# Side-chain changes in a minibinder against coral THO complex subunit 1

The target is THO complex subunit 1-like isoform X1 from Montipora capricornis, possibly a single domain of it. All structures and binding outcomes here are computed predictions, not measurements.

Target sequence: MDLAQKTRKNEEQEMDKSSEAEALDQSFSYKSGTPSRDDVLLIAHELGTKWKMLGRVLDVSEPVLEQIEKDNDELSERCYKVLIRWQERFASEATYQRLAQALQHPPVDRAALAVKYCEKKTG

Starting design: QLLALLAAGPYSAANKRFFKSEYKFYKKQYKKYKKWYNPDDEDIKALYEWLKRIVKLLKKALKKA

Here is the predicted structure of the unmutated complex.
């Protein structure tokens, strides 16, 4: 009877600096600071029905979202107001990076807007 | 992009700092929507389940490194 207890080998993987560099390379360069008025207006016209979910992911409160919904009939107006209220509440923390991440999350599902308006263009 | 970074591990110090910032941000919202959870509201349900998942993944990533 051979002892076949060789499956307990546990090879500790070495620290992978290449993986760290790859992860940093996958991070998009976002525009600095807070979204410009022009970008906010453009996003507001393309965001569509996801305005309320975007507000939630950006930590805009439910009472504010309900007020925006009640006061505005058009989706573009609702979207614009959500972004403005977000910028007013979070000031310098209302960054392009935060907006881009929120747009990419599945509940919002508007990654194309993050690419189009939030990513820094280098080409 | 966050999901891609979480999947790539092992994690650098730079990635851990990013994950810590994201964890703090989404954990606040997770706690809020856990209290406000309404299974009859499909949007809130979807948001809550996503927050639960992303917070769990971020916590695991921060603990493993």
């Amino acid at each position: 009877m051979d002892l076949a207890q060789k499956t307990r080998k546990n090879e500790e993987q070495e620290m992978d600096k290449s993986s760290e560099a790859e992860a940093l390379d996958q991070s998009f360069s976002y525009k600095s600071g807070t979204p410009s008025r022009d970008d906010v207006l453009l996003i507001a016209h393309e965001l569509g029905t996801k305005w309320k979910m975007l507000g939630r992911v950006l930590d805009v409160s439910e009472p504010v979202l309900e007020q925006i919904e009640k006061d505005n009939d058009e989706l573009s107006e609702r979207c614009y107001k959500v972004l403005i209220r977000w910028q007013e509440r979070f000031a310098s923390e209302a960054t392009y990076q935060r907006l881009a991440q929120a747009l990419q999350h599945p509940p919002v599902d508007r990654a194309a807007l993050a690419v189009k308006y939030c990513e820094k263009k280098t080409g | 992009q966050l999901l891609a970074l979480l999947a790539a591990g092992p994690y650098s110090a730079a990635n851990k700092r990013f994950f810590k910032s994201e964890y703090k941000f989404y954990k606040k919202q997770y706690k809020k929507y856990k209290k406000w959870y309404n299974p009859d509201d499909e949007d809130i349900k979807a948001l809550y389940e996503w927050l639960k998942r992303i917070v769990k993944l971020l916590k695991k990533a921060l603990k493993k490194a």

This 65-residue binder meets the target mainly through helices 2 and 3. On helix 2, F25 lies against target L58, D59 and R98. Around it, binder E22 forms a salt bridge with target R98, and binder K28 and K32 pair with target D59. On helix 3, L47 rests against target M53 and R56, while W50 covers the target's H105–P106–P107 loop.

## 1. L3E

Binder L3, in helix 1, has no lasting contact with the target. L3E is expected to raise affinity, and this mutant becomes the current lead. E3 finds no steady partner either, but binder L2 now meets target H105, and binder Q1 stops packing against target Y30. The benefit may come indirectly, from a resettled N-terminus.

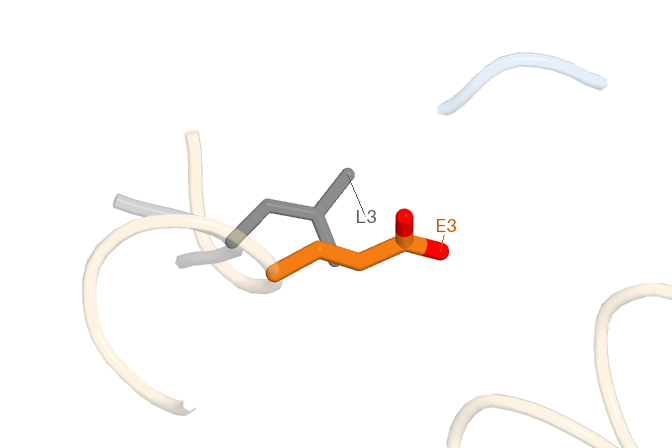
L3E, with the old side chain gray and the new one orange; target residues, blue in other close-ups, are too distant to appear. The close-ups each come from a single predicted structure, whose polar contacts are dashed; the text goes by what most predictions agree on, which may be fewer bonds.

## 2. W50F

Binder W50 covers target H105, P106 and P107. The W50F form is predicted to grip the target about as tightly as the current lead, which stays. The pose shifts, yet F50 touches the same residues, suggesting that a single ring is enough for this proline-rich surface.

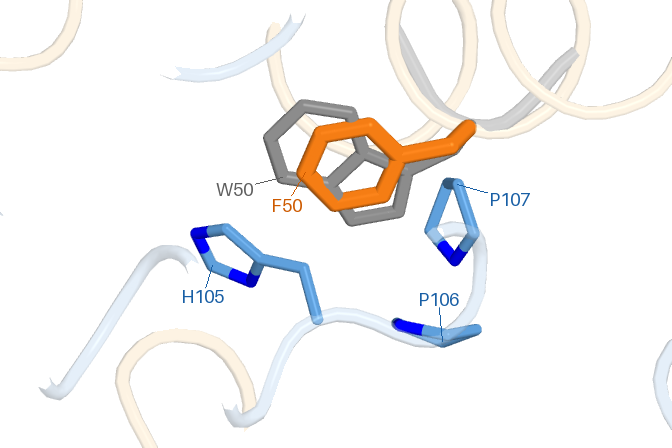
W50F beside target H105, P106 and P107, with the old binder overlaid on the new pose.

## 3. A13M

Binder A13, in helix 2, touches target D16. The A13M change is modelled as neutral for binding and is not kept. M13 holds no steady contact, so the alanine's contact probably contributes little.

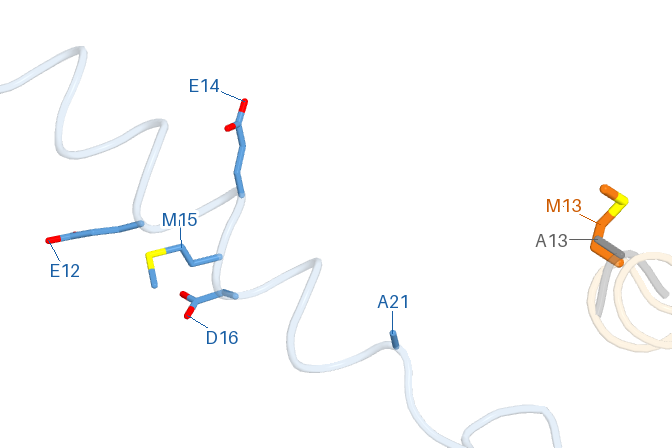
A13M with target E12, E14, M15, D16 and A21.

## 4. L2R, K16Y, F18N

Binder L2 rests on target H105, K16 has no steady partner, and F18 grazes target L24, Q97 and Q101. Introduced together, L2R, K16Y and F18N are a large predicted setback. In a shifted pose, R2 only brushes target Y30 and Q101, Y16 stays free, and N18 hydrogen-bonds to target Q97. Binder E22 loses its salt bridge to target R98, which may compound the lost leucine packing.

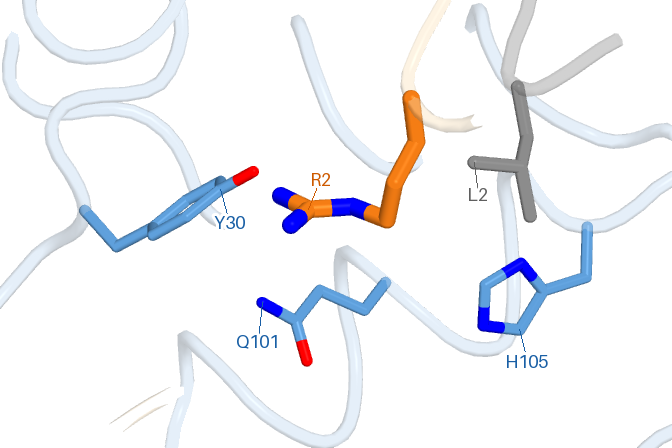
L2R with target Y30, Q101 and H105.

## 5. F18W, F25L, K28M

On helix 2, F18 lightly touches the target, F25 nestles among target L58, D59, F90 and R98, and K28 pairs with target D59. The F18W, F25L, K28M mutant is predicted to be far less able to bind. It cannot be placed reliably, so its contacts are unknown. Losing the central ring at position 25 is a plausible cause, though it is not isolated.

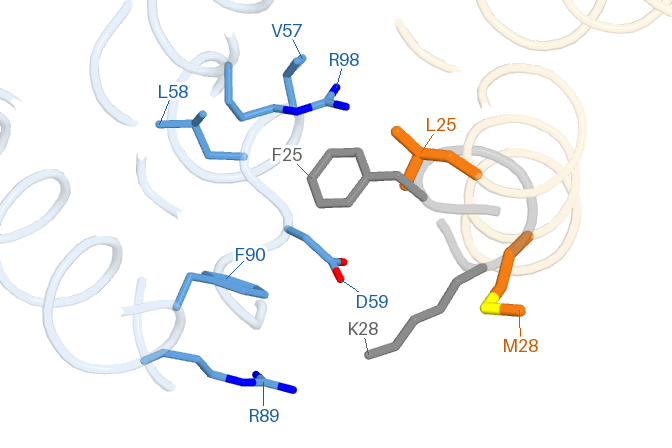
F25L and K28M with target V57, L58, D59, R89, F90 and R98.

## 6. Q1S, Q29L, W50F

Binder Q1 hydrogen-bonds to target Y30, Q29 bonds to the backbone of target V57 and touches D59, and W50 covers the target's proline loop. In our screen, Q1S, Q29L and W50F together are predicted to strengthen binding, and all three join L3E in the current lead.

The pose shifts. S1 and binder L2 make backbone hydrogen bonds with target Q104 and Q101 respectively, L29 lies against target V57 and D59, and binder Y26 settles onto target H105. F50 keeps the loop contacts. Since W50F alone is neutral, the gain may come from the serine or from leucine's nonpolar fit against valine.

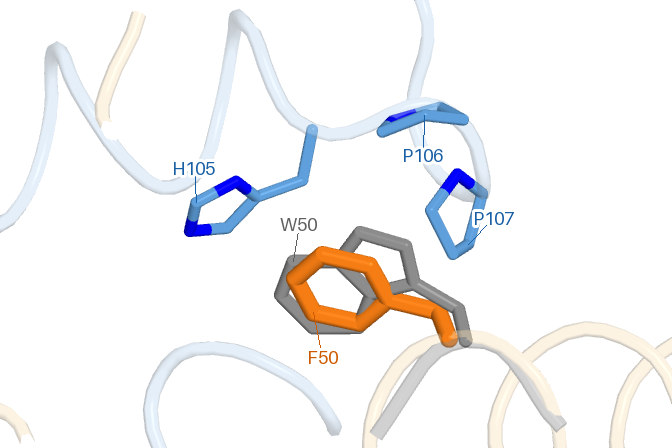
W50F against target H105, P106 and P107.

## 7. A46E

Binder A46, in helix 3, just reaches target P107. A46E is expected to leave affinity intact and is not carried forward. E46 makes fuller contact with that proline, which offers no charge to pair with, perhaps explaining why nothing is gained.

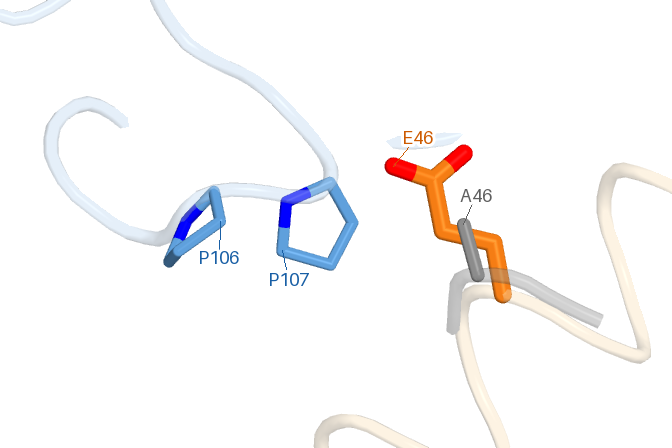
A46E with target P106 and P107.

## 8. A13T, F25N, K32E

Binder A13 now has no steady contact, F25 lies on target L58, D59 and R98, and K32 pairs with target D59. The A13T, F25N, K32E form is predicted to grip far less tightly. No dependable pose emerges. Likely liabilities are a small polar amide in place of the ring and a negative charge facing target D59.

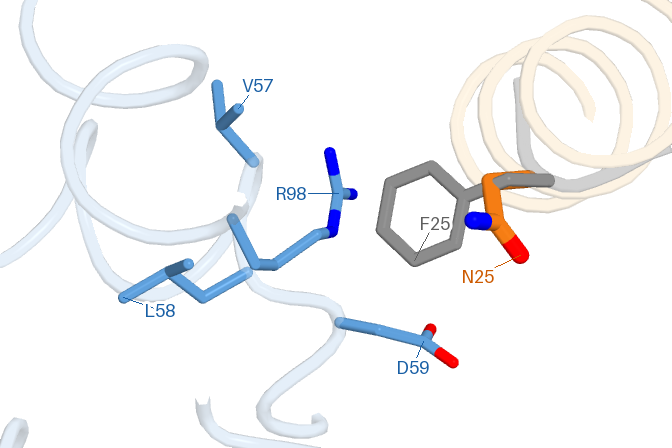
F25N with target V57, L58, D59 and R98.

## 9. A14F, F18E, F25M

Binder A14 has no regular partner, F18 touches target Q97, and F25 spans target L58, D59 and R98. The combined A14F, F18E and F25M changes hurt predicted binding. The pose moves and F14 reaches target Q97, but E18 loses contact, M25 only skims target R98, and binder L2 releases target Q101 and H105. Flexible methionine may be a poor substitute for a flat ring.

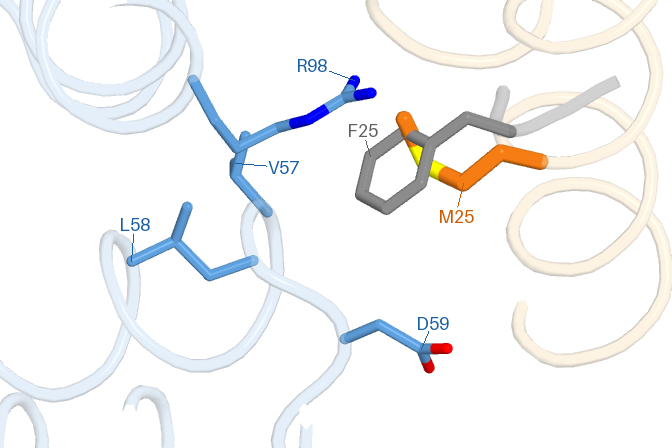
F25M with target V57, L58, D59 and R98.

## 10. L5V, A13Y, K28L

Binder L5 grazes target D25, A13 is free, and K28 bridges to target D59 while close to the target's positive R89. Together, L5V, A13Y and K28L are computed to be neutral, so the current lead stands. In the shifted pose, V5 brushes target Q26, and Y13 and L28 hold no contacts. Binder L2 loses its bond to target Q101, and binder F25 leaves target L58. The lysine's salt bridge seems dispensable, possibly because nearby repulsion offsets it.

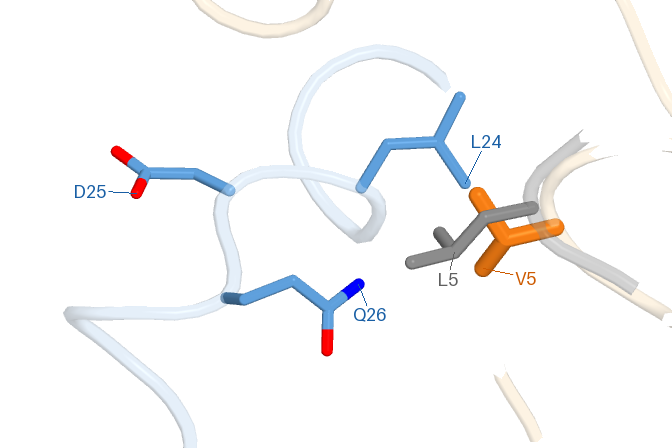
L5V with target L24, D25 and Q26.

## 11. S1K

Binder S1 makes a backbone hydrogen bond with target Q104. S1K is predicted to leave the binder less able to bind. K1 keeps that bond, lies against the same glutamine and adds a salt bridge to target E119, but binder L2 loses target Q101 and H105. The new ion pair apparently does not repay the neighbor's displacement.

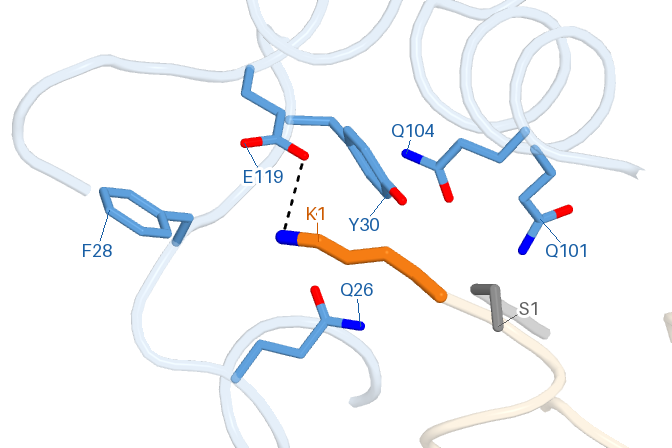
S1K with target residues including Q101, Q104 and E119.

## 12. F18Y, I44E, L47P

Binder F18 touches target Q97, while on helix 3, I44 meets target R56 and L47 meets target M53 and R56. Our screen predicts that F18Y, I44E and L47P together weaken binding greatly. The complex has no trustworthy arrangement. Proline probably disrupts helix 3, and glutamate removes another nonpolar side chain from its binding face.

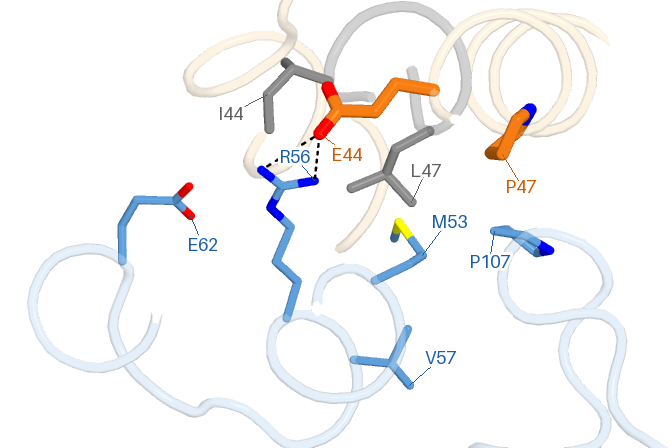
L47P and I44E with target M53, R56, V57, E62 and P107.

## 13. L2I, Y26L, R53E

Binder L2 contacts target Q101 and H105, Y26 rests on and hydrogen-bonds to target H105, and R53 skims target P106. L2I, Y26L and R53E are expected to leave affinity about level and are not kept. I2 retains only the backbone bond to target Q101, L26 grazes the histidine, and E53 is free. Binder F18 gains target Q101 and binder K28 is no longer near target R89, which may compensate.

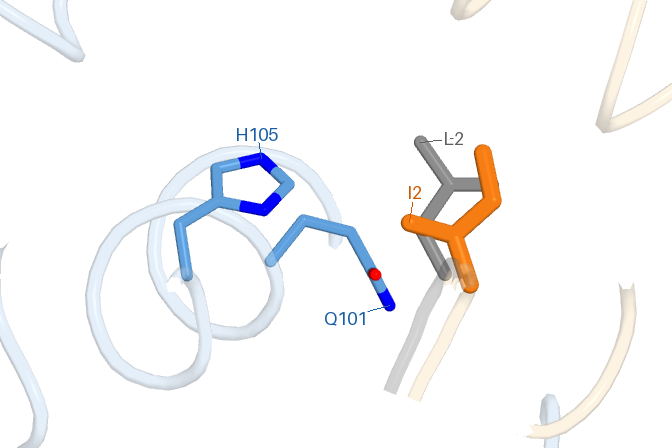
L2I with target Q101 and H105.

## 14. L5E, K28R, F50W

Binder L5 brushes target D25, K28 pairs with target D59, and F50 covers the target's proline loop. The L5E, K28R, F50W form is modelled as gripping about as tightly, leaving the current lead in place. E5 grazes target Q101, to which binder L2 no longer bonds, and R28 makes no salt bridge. W50 keeps the loop contacts, again suggesting that either aromatic serves.

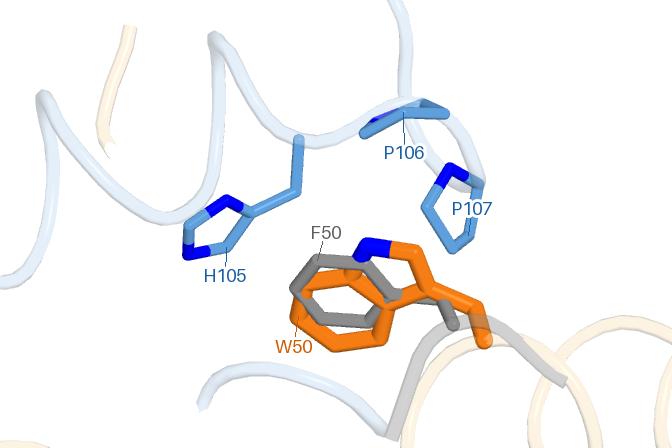
F50W with target H105, P106 and P107.

## 15. L5I, L29Y, Y33E

Binder L5 skims target D25, L29 lies on target V57 and D59, and Y33 rests against target R56 and E62, hydrogen-bonding to the latter. The L5I, L29Y and Y33E changes severely hurt predicted binding. The mutant's placement is uncertain. E33 may repel target E62, and tyrosine may be too bulky at position 29.

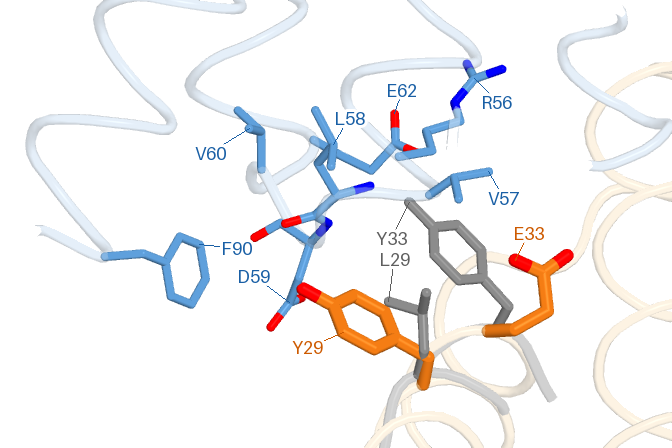
L29Y and Y33E laid onto the earlier pose, with target residues including R56, V57, D59 and E62.

## 16. F18H

Binder F18 leans on target Q97. Introduced alone, F18H is predicted to be a neutral change and is not adopted. H18 hydrogen-bonds to the same glutamine, while binder L2 loses its bond to target Q101. A polar ring seems an acceptable substitute here.

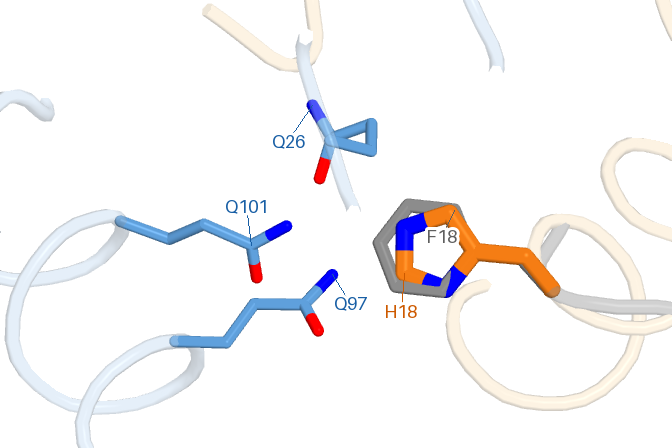
F18H with target Q26, Q97 and Q101, the old binder overlaid on the new pose.

## 17. F25Y, W36M, K60A

Binder F25 sits against target L58, D59 and R98, W36 touches target E62, and K60 has no steady partner. The F25Y, W36M, K60A mutant is predicted to be better able to bind and becomes the current lead.

Y25 stays against target R98 and hydrogen-bonds to the backbone of target V57. M36 still touches target E62, A60 is free, and binder L2 loses its bond to target Q101. Keeping the ring while adding a hydroxyl is an appealing explanation, but the other two changes may contribute.

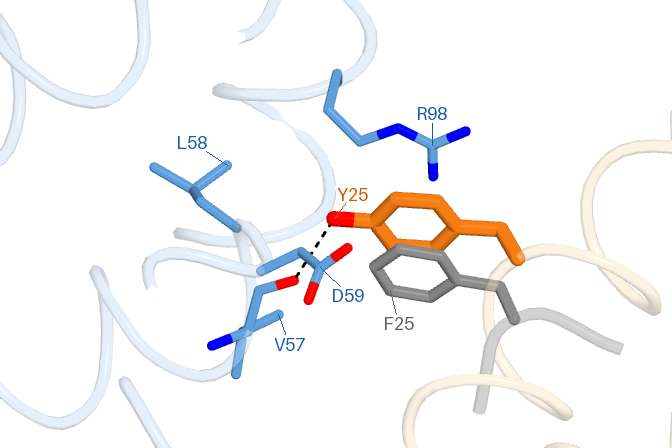
F25Y with target V57, L58, D59 and R98.

## 18. S21R, K32R, A46E

Binder S21 has no steady contact, K32 pairs with target D59, and A46 grazes target P107. Our screen predicts that S21R, K32R and A46E leave binding essentially unchanged, so they are not kept. R21 hydrogen-bonds to target Q97, R32 preserves the salt bridge, and E46 lies on target P107. Binder E22 gains a bond to target Q101, and binder Y25 gains contacts with target L58 and D59. Repulsion between R21 and target R98 may cancel these additions.

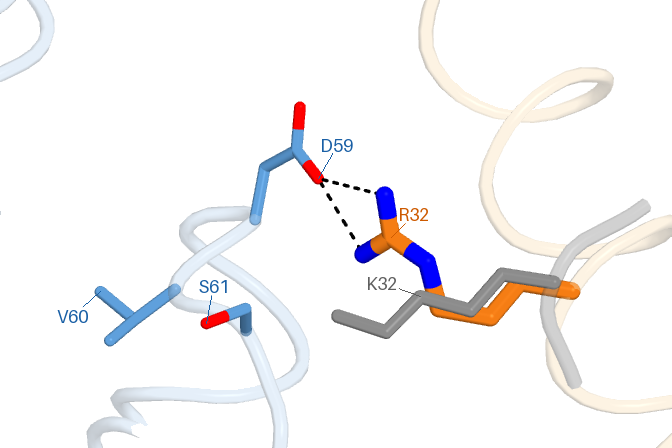
K32R with target D59, V60 and S61.

## What the predictions favor

The best design is mutant 17, which carries Q1S, L3E, F25Y, Q29L, W36M, W50F and K60A. It is predicted to bind far better than the start, through a confidently modelled interface in which binder E3 now hydrogen-bonds to target H105.

Final sequence: SLEALLAAGPYSAANKRFFKSEYKYYKKLYKKYKKMYNPDDEDIKALYEFLKRIVKLLKAALKKA

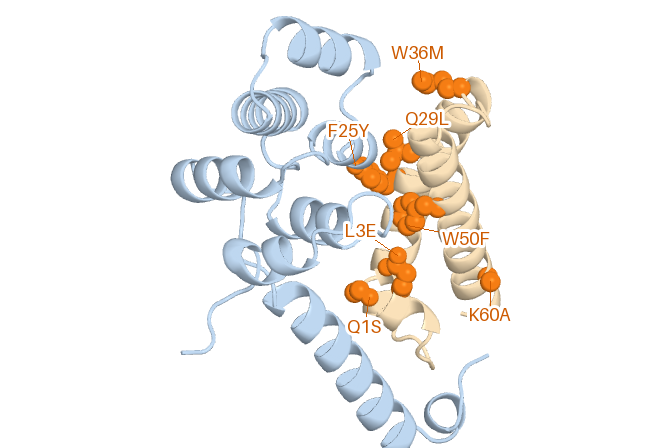
The final complex, with the target pale blue, the binder pale orange and side chains that differ from the start as orange spheres.

The predictions favor a helix 2 that lies along the target's R56–E62 stretch and R98. Binder position 25 appears to need an aromatic ring, with tyrosine also reaching the target backbone. Alongside it, the best design has leucine at 29, tyrosine at 33, glutamate at 22 for target R98, and a positive residue at 32 for target D59. On helix 3, nonpolar I44 and L47 cover the target's M53 and R56 patch, and phenylalanine or tryptophan at 50 covers its proline loop. A small residue at binder position 1 may help L2 stay against target H105. Binder positions 5, 13, 28 and 46 tolerate some variety, and 18 accepts histidine.

The predictions disfavor mutants with a nonaromatic residue at binder position 25, acids at 32 or 33 facing the target's own acids, or glutamate and proline on helix 3's nonpolar face, although each of these warnings comes from combined changes. Extra peripheral contacts seem to offer little when they displace a neighbor or bring like charges together.